An arginine on one helix of the target, a DUF2177 family protein from Burkholderiales, lay where the starting antibody's heavy chain (HC) and light chain (LC) met. Around it were a hydrophobic patch, a proline-tryptophan loop and a loop rich in further arginines. Every structure and binding outcome here was computed, and nothing was measured.

Target sequence: MLAAWGVALLITGVLDAWWLGSMARQFYRRALAPWMAEPVRWQPAALFYLGYPLALVLLALTPWPEDGTTAAWRSALAGLMAYGTYDLTNLATVRGWPRRLAPVDMAWGTVASAAAGWGAWMVMT

Starting antibody Fv: VH: QVQLVQSGAEVKKPGASVKVSCKASGYDFLGNYMHWVRQAPGQRLEWMGWIFPNTGNTRYSQKFQDRVTITRDTSTTTAYMELSSLRSEDTAVYYCALNLDPDYWYEYYIWGQGTMVTVSS VL: DIVMTQSPDSLAVSLGERATINCKSSQSLALFNNRPNDLAWYQQKPGQPPNLLIYWASNRASGVPDRFSGSGSGTDFTLTISSLQAEDVAVYYCHQDYDLNLTFGGGTKVEIK

Backbone model:
């Protein structure tokens, strides 16, 4: 359990550093500028970054998948649900919420979660 | 139809303040940034700041941050720009502007007609 | 703040000749690593607000004649008027809203030689 969580944490950390820090950095900064706290509140941020990979392992990799395809698919669904909850509920209810954020962020969350879940499964099998 | 209608021209003395209004209609006022931009005669356009009417959050250009205050009244869908400690170099046409693209992906700026503010002794 | 630097400050071009205006930004305007570039070109005639010509560095706005074209990426951008017409006498600005702090170039006054 702790080892799978640690691997998922590492994978999501590396992927998010690349995605949010380089590839899509300005896209997110521009989209969220009206809402962004300055400075960012680090305590909720830390709770999410530690807790999300743990929840992914508990929900998508329990019971332990028989193959890597199942690990990836269940993790992808978990990612889609988690990011879809954030993106779609905000799009539906918040005035001025950016419309193009939802598909980009949901696609990312799905792919990143699939990679994290698959990678954790690979290392622990 | 989207319209930005600004208040009329003003003549002010150095050291006074001016408050320019921008009445917005034809779109979701709360969901769009409102920018203020000025242009002195023969000079370049200068961005002064923006307000997001839903939250009231503002961001100001470093050049103006000590003297400019941007506000809004959500009940009248009107934005305001107040510039204090006026100098003769503040003589300019002041514009409100907004980008109608919902996530600011395309350039689709709508401009007010402009408000001439003249600062003279 | 992103600083936009235009060159030249003024340009005199014979009717039917090509006019070229350059704009340089102090940092990359690419939304993703290399695309799209959030750079626009505006035309302004006396007594009027600016009129959009080019968005995303190279896309012509609706109703803009084919003689106007934009190019460039990252930090270096160019507006080209392939065959200058009398009605093209104006001041041209590059503009960015990349971080929602709008900044404009210093303008290039285009005149007929």
């Amino acid at each position: 359990m702790l080892a799978a969580w640690g691997v998922a944490l590492l994978i999501t950390g590396v992927l998010d550093a690349w995605w949010l820090g380089s590839m899509a950095r300005q896209f997110y900064r521009r989209a969220l500028a009206p809402w962004m706290a300055e400075p960012v509140r680090w305590q909720p941020a830390a709770l999410f970054y530690l807790g999300y990979p743990l929840a992914l392992v508990l929900l998508a990799l329990t019971p332990w998948p028989e193959d890597g395809t199942t690990a990836a698919w269940r993790s992808a669904l978990a990612g889609l649900m988690a990011y879809g909850t954030y993106d779609l509920t905000n799009l539906a209810t918040v005035r001025g919420w950016p419309r193009r954020l939802a598909p980009v962020d949901m696609a990312w969350g799905t792919v990143a979660s699939a990679a994290a879940g698959w990678g954790a499964w690979m290392v622990m099998t | 139809q989207v319209q930005l209608v600004q208040s009329g021209a003003e003549v002010k003395k150095p050291g006074a303040s001016v408050k320019v209004s921008c009445k917005a209609s034809g779109y979701d006022f709360l969901g769009n940034y409102m920018h203020w931009v000025r242009q002195a005669p023969g000079q370049r356009l200068e961005w002064m700041g923006w307000i997001f009417p839903n939250t009231g959050n503002t961001r100001y250009s470093q050049k103006f941050q000590d003297r400019v205050t941007i506000t809004r009244d959500t009940s009248t869908t009107t934005a305001y720009m107040e510039l204090s400690s006026l100098r003769s170099e503040d003589t300019a046409v002041y514009y409100c502007a907004l980008n109608l693209d919902p996530d600011y992906w395309y350039e689709y700026y709508i401009w007010g007609q402009g408000t001439m503010v003249t600062v003279s002794s | 703040d992103i600083v936009m630097t235009q060159s030249p400050d003024s340009l005199a071009v014979s009717l039917g000749e090509r006019a070229t205006i350059n704009c340089k930004s102090s940092q990359s305007l690419a939304l993703f690593n290399n695309r799209p570039n959030d750079l626009a070109w505006y035309q302004q005639k006396p007594g009027q607000p600016p009129n959009l010509l080019i968005y995303w560095a190279s896309n012509r706005a609706s109703g803009v004649p084919d003689r106007f074209s934009g190019s460039g990426s990252g930090t270096d951008f160019t507006l080209t008027i392939s065959s200058l017409q009398a009605e093209d006498v104006a001041v041209y600005y590059c503009h960015q809203d990349y971080d929602l702090n709008l900044t404009f170039g210093g303008g290039t006054k285009v005149e007929i030689k």

Numbering runs sequentially along each chain, and residues without an HC or LC label belong to the target. That central arginine, R30, initially formed salt bridges with LC D38 and LC D97. The first LC loop covered M23, A24 and F27, HC aromatic rings rested on P34 and W35, and HC aspartates paired with R95 and R100. This antibody was the first template, meaning the best design so far, on which new changes were made.

Design 1 was HC D28->L + HC F52->E + LC D99->H. The HC aspartate had paired with R95, the phenylalanine had covered P34 and W35, and the LC aspartate had grazed Q26. It came out behind in the prediction, with no reliable pose. Losing a salt bridge and placing charge against nonpolar rings were both plausible costs.

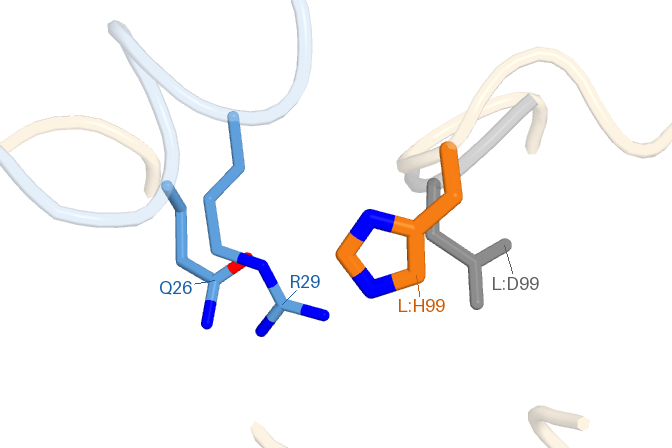
LC D99->H near Q26 and R29, with the old side chain gray, the new one orange and target residues blue. Only one of the repeated predictions is pictured each time, with dashes for its possible hydrogen bonds; the text follows the consensus of the predictions, so the two can differ.

Design 2 combined HC G31->Y + HC Y104->N + LC F32->W. The glycine had brushed R95 and G96, the tyrosine's backbone had hydrogen-bonded to R30, and the phenylalanine had lain on M23, A24 and F27. The calculation put it about level with the template, which stayed. HC Y31 settled against R95 and G96, and LC W32 reached W19 and V104 too, but HC N104 disengaged and HC D101 lost its salt bridge. Gains and losses may have cancelled.

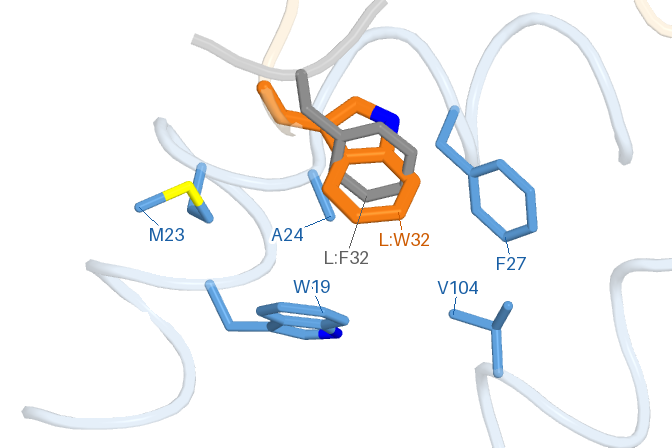
LC F32->W among W19, M23, A24, F27 and V104.

In design 3, HC D101->E + LC L100->P altered a salt-bridge partner of R100 and a leucine lying against R30. The calculation disfavored it and could not place the antibody with confidence. Glutamate may have carried the charge too far, or proline may have distorted its loop.

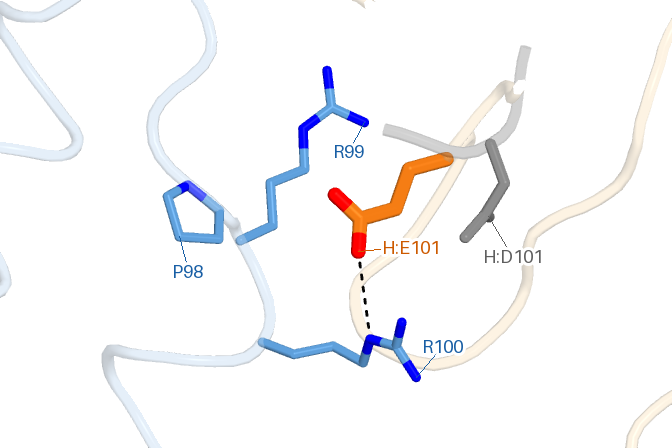
HC D101->E beside P98, R99 and R100.

Design 4, HC G31->A + LC Y98->W, replaced the glycine near R95 and G96 and a tyrosine that leaned on Q26 and bonded to it through its backbone. It came out ahead in the prediction and became the template. LC W98 kept those contacts and added a backbone hydrogen bond to R30, which LC L31 now also touched. HC A31 only grazed G96, so closer engagement of R30 was a likely explanation.

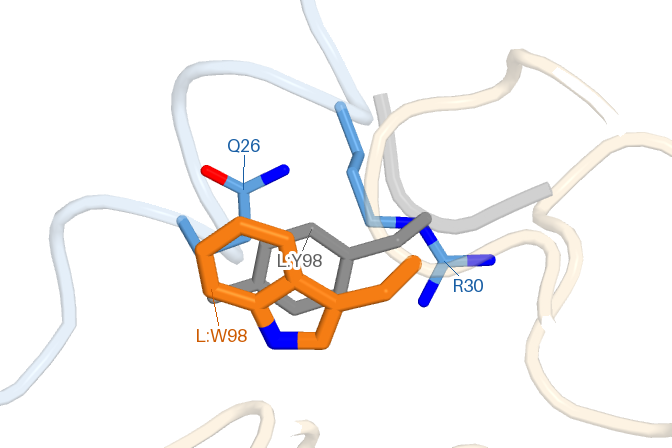
LC Y98->W with Q26 and R30.

Design 5 carried HC N57->Y + HC D101->I + HC Y106->E + LC W98->E. The asparagine had bonded to the P34 backbone, the aspartate and tyrosine had met R100, and the tryptophan had engaged Q26 and R30. The modelled interface deteriorated, leaving no dependable pose. With so many contacts disturbed, no single change could be blamed.

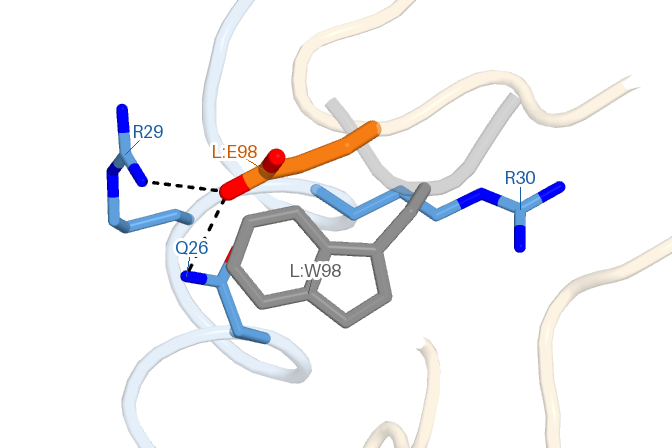
LC W98->E near Q26, R29 and R30.

Design 6 made HC Y33->H + HC N57->F + HC D103->R. The first two positions had contacted P34, while the aspartate had nestled against P98, R99 and R100, bonding to that loop's backbone and pairing with R100. It fell far behind in the prediction, and its placement was uncertain. Repulsion between the new arginine and the target's arginines was a reasonable suspect.

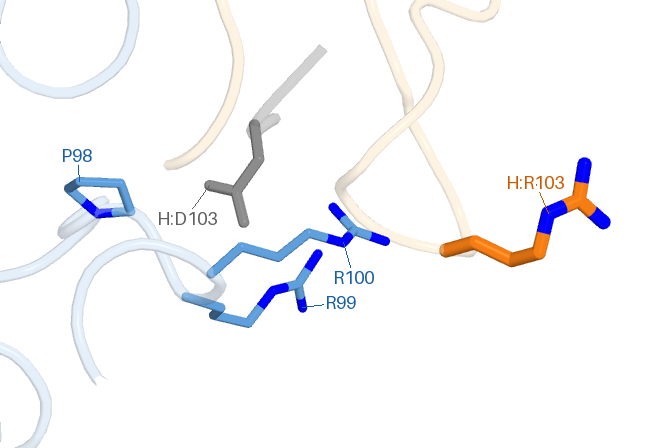
HC D103->R by P98, R99 and R100, with the variant laid onto the template's pose.

Design 7, HC F52->N + HC P102->Y + LC L31->Y, changed residues touching P34 and W35, R99, and R30, respectively. The calculation strongly disfavored it. No trustworthy pose emerged to explain why, though removing the ring over W35 or the proline's rigidity could have mattered.

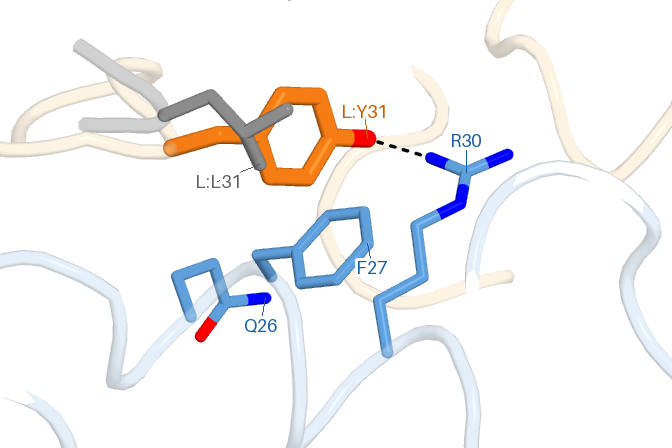
LC L31->Y near Q26, F27 and R30.

Design 8 was LC L31->Y + LC P36->L + LC D97->G + LC W98->Y. The leucine, aspartate and tryptophan had all engaged R30, the tryptophan also Q26, while the proline had no lasting contact. The modelled interface improved, making this the template. LC Y31 spread over Q26, F27 and R30 and hydrogen-bonded to R30. LC G97 offered that arginine a backbone hydrogen bond in place of the salt bridge, LC Y98 stayed on Q26, and LC L36 remained uninvolved. Better fit may have outweighed the lost charge pair, and the tyrosine shared with design 7 was evidently tolerable in this company.

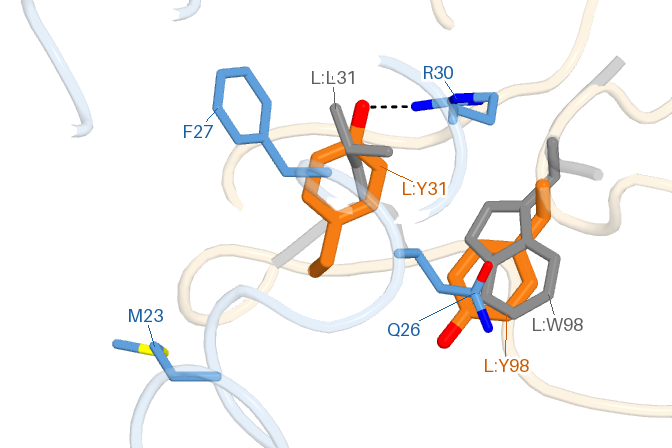
LC L31->Y + LC W98->Y with M23, Q26, F27 and R30.

In design 9, HC W105->F + HC Y106->N shrank two aromatics that by then both rested on R30. The calculation favored the pair, and both were carried forward. HC F105 kept the contact and HC N106 gave it up, while HC T55 and HC N57 closed onto P34 and HC P102 onto G96. Less bulk near R30 perhaps let the HC sit closer elsewhere.

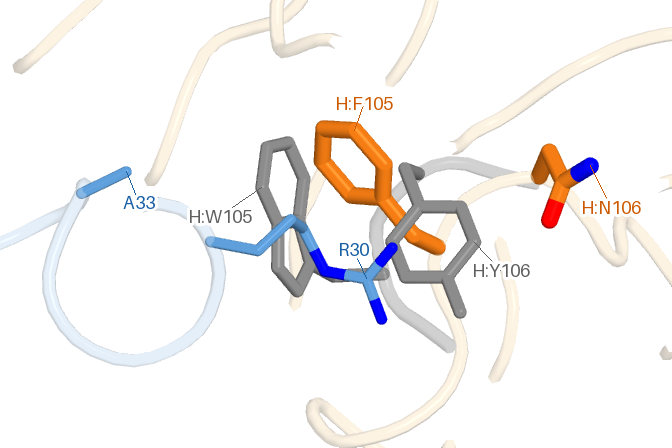
HC W105->F + HC Y106->N beside R30 and A33.

Design 10, LC N33->V + LC G97->D, replaced an asparagine on M23 and the glycine bonded to R30. The modelled interface deteriorated sharply. The valine found F27 and V104 and the aspartate regained its salt bridge, but HC packing on P34 and G96 was lost. The local gains may have pulled the antibody into a poorer overall position.

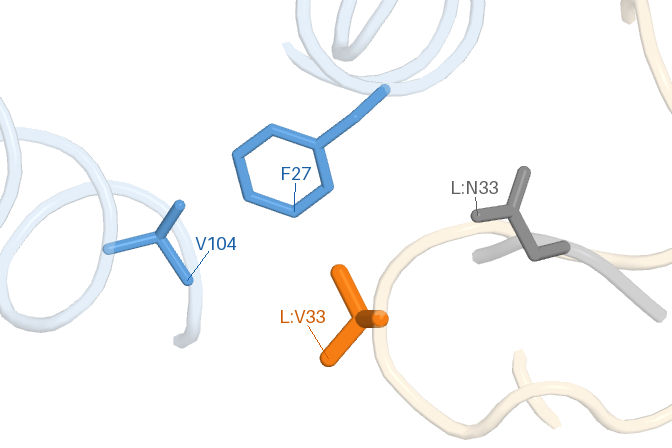
LC N33->V with F27 and V104, the old binder laid onto the new pose.

Design 11 joined HC M34->I + HC P102->D + LC F32->I. The methionine had made no consistent contact, the proline had touched G96, and the phenylalanine had spanned W19, M23, A24 and F27. The prediction placed it far behind. HC D102 merely skimmed W97, P98 and R99, and LC I32 kept only F27, suggesting that packing had thinned on both flanks.

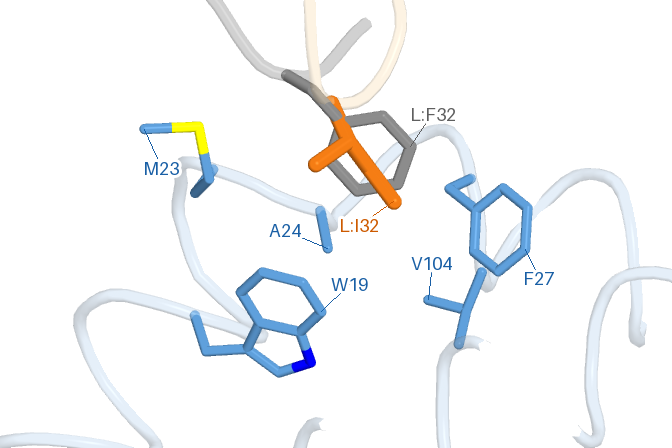
LC F32->I among W19, M23, A24, F27 and V104.

Design 12 rewrote three neighbors, LC Y31->M + LC F32->I + LC N33->V. The tyrosine had lain on Q26 and F27, the phenylalanine across the hydrophobic patch, and the asparagine on M23. Favored by the calculation, it became the template. LC M31 covered Q26, F27 and R30, LC I32 took M23, and LC V33 took A24, F27 and V104. Two of these changes had appeared in strongly disfavored designs, so their value probably depended on their partners, which here shared out the patch.

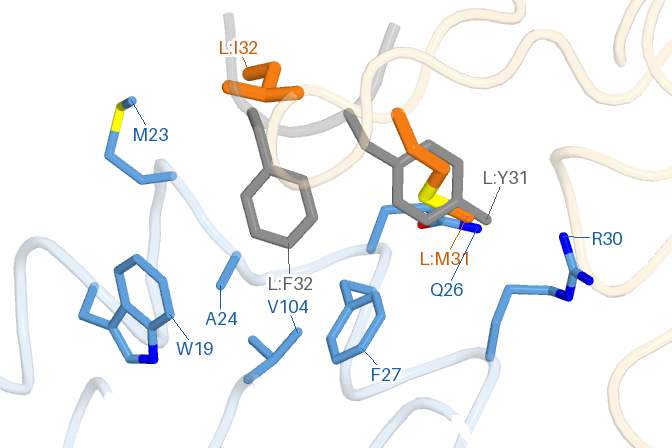
LC Y31->M + LC F32->I with W19, M23, A24, Q26, F27, R30 and V104.

Design 13, LC V33->F + LC G97->D, enlarged the valine on A24, F27 and V104 and again replaced the glycine at R30. It was heavily disfavored by the calculation. The phenylalanine lay on W19 and V104 and the salt bridge returned, but HC packing on R95, G96 and P34 slipped. The resemblance to design 10 cast suspicion on the shared aspartate.

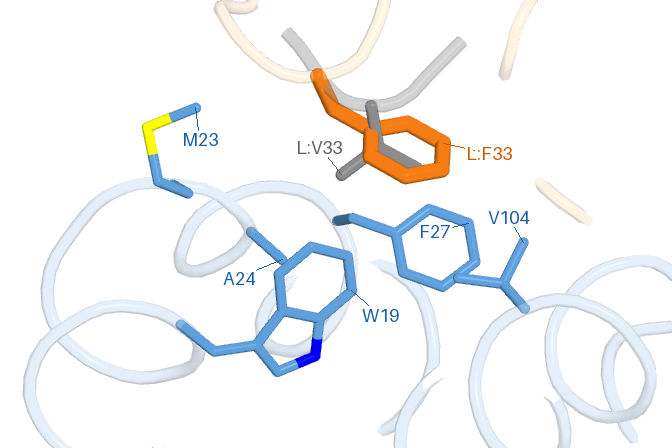
LC V33->F among W19, M23, A24, F27 and V104.

In design 14, HC A31->I + LC L100->I changed an alanine against R95 and a leucine spanning R29, R30 and A33. A large deterioration of the modelled interface followed. HC I31 added G96, but nearby HC residues lost their hold on R95 and G96, and LC I100 retained only R29. Branching close to the backbone may have fitted poorly at either site.

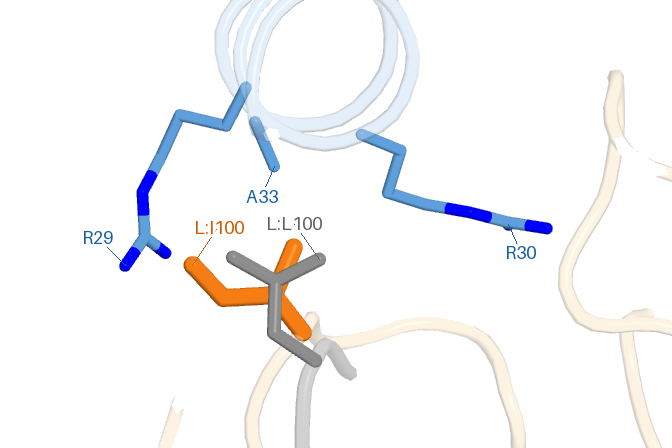
LC L100->I beside R29, R30 and A33.

Design 15, HC Y33->F + LC V33->N, altered the tyrosine on P34 and the valine on A24, F27 and V104. It came out behind in the prediction. HC F33 still met P34, while LC N33 turned to M23 and formed a backbone hydrogen bond. That bond probably did not repay the valine's lost packing, although the missing hydroxyl could also have counted.

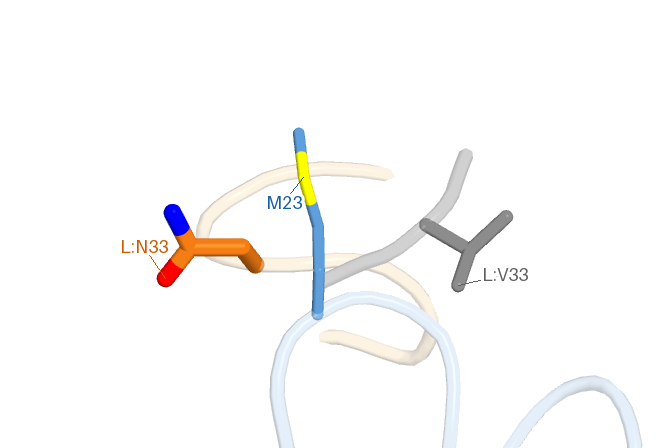
LC V33->N with M23, the old binder laid onto the new pose.

Design 16 was HC N54->D + LC D38->M + LC G97->N. The asparagine had bonded to the R95 backbone, and the aspartate and glycine had held R30 by a salt bridge and a backbone bond. The calculation disfavored it by a wide margin. LC N97 added a hydrogen bond to R30, but HC D54 and LC M38 hardly reached their partners, and those lost polar contacts likely outweighed the gain.

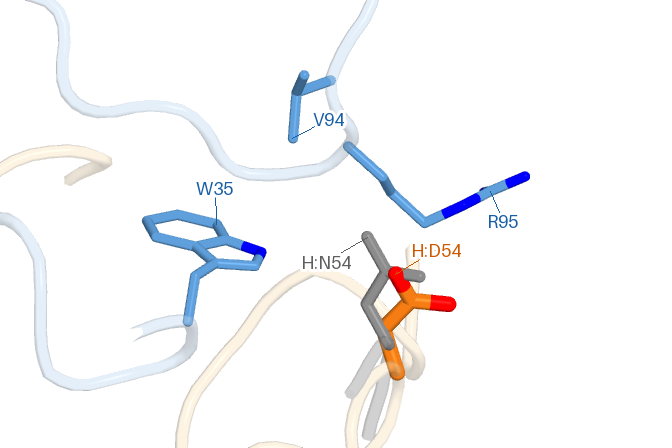
HC N54->D near W35, V94 and R95.

Design 17 combined HC F52->H + HC N54->R + HC D103->E. The phenylalanine had covered P34, W35 and G96, the asparagine had bonded to R95, and the aspartate had gripped both backbone and side chains of R99 and R100. The modelled interface deteriorated. HC H52 kept only P34, HC R54 moved to V94, and HC E103 lost the R99 salt bridge and the R100 backbone bonds. Keeping the charge apparently did not preserve the geometry.

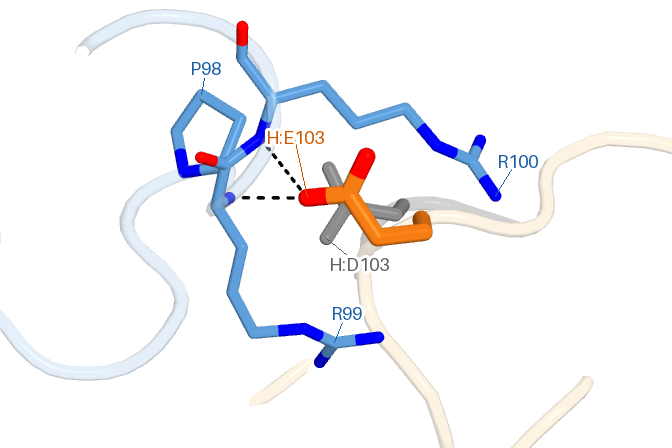
HC D103->E beside P98, R99 and R100.

Design 12 was the best overall, far ahead of the start in the prediction and with a confidently modelled interface. It carried HC G31->A + HC W105->F + HC Y106->N + LC L31->M + LC F32->I + LC N33->V + LC P36->L + LC D97->G.

Final sequence: VH: QVQLVQSGAEVKKPGASVKVSCKASGYDFLANYMHWVRQAPGQRLEWMGWIFPNTGNTRYSQKFQDRVTITRDTSTTTAYMELSSLRSEDTAVYYCALNLDPDYFNEYYIWGQGTMVTVSS VL: DIVMTQSPDSLAVSLGERATINCKSSQSLAMIVNRLNDLAWYQQKPGQPPNLLIYWASNRASGVPDRFSGSGSGTDFTLTISSLQAEDVAVYYCHQGYDLNLTFGGGTKVEIK

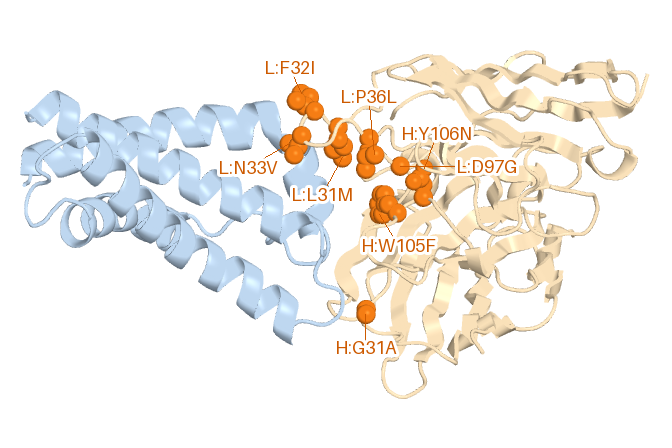
The final complex, with the target pale blue, the binder pale orange and side chains that differ from the start as orange spheres.

Because changes always came in groups, preferences at single positions remained inferences. Around R30, the predictions favored an acid at LC 38, glycine at LC 97, and nonpolar packing from LC M31, LC L100 and HC F105, with LC Y98 on nearby Q26. On the hydrophobic patch, they favored compact aliphatic side chains at LC 32 and LC 33 together with that methionine. P34 and W35 suited the rings of HC Y33 and HC F52, supported by hydrogen bonds from HC T55 and HC N57. The arginine-rich loop suited aspartates at HC 28, HC 101 and HC 103, alongside small HC A31, polar HC N54 and rigid HC P102. The calculation disfavored designs that put positive charge against that loop, replaced the phenylalanine over W35, or added a polar contact to R30 from LC 97 while giving up HC packing.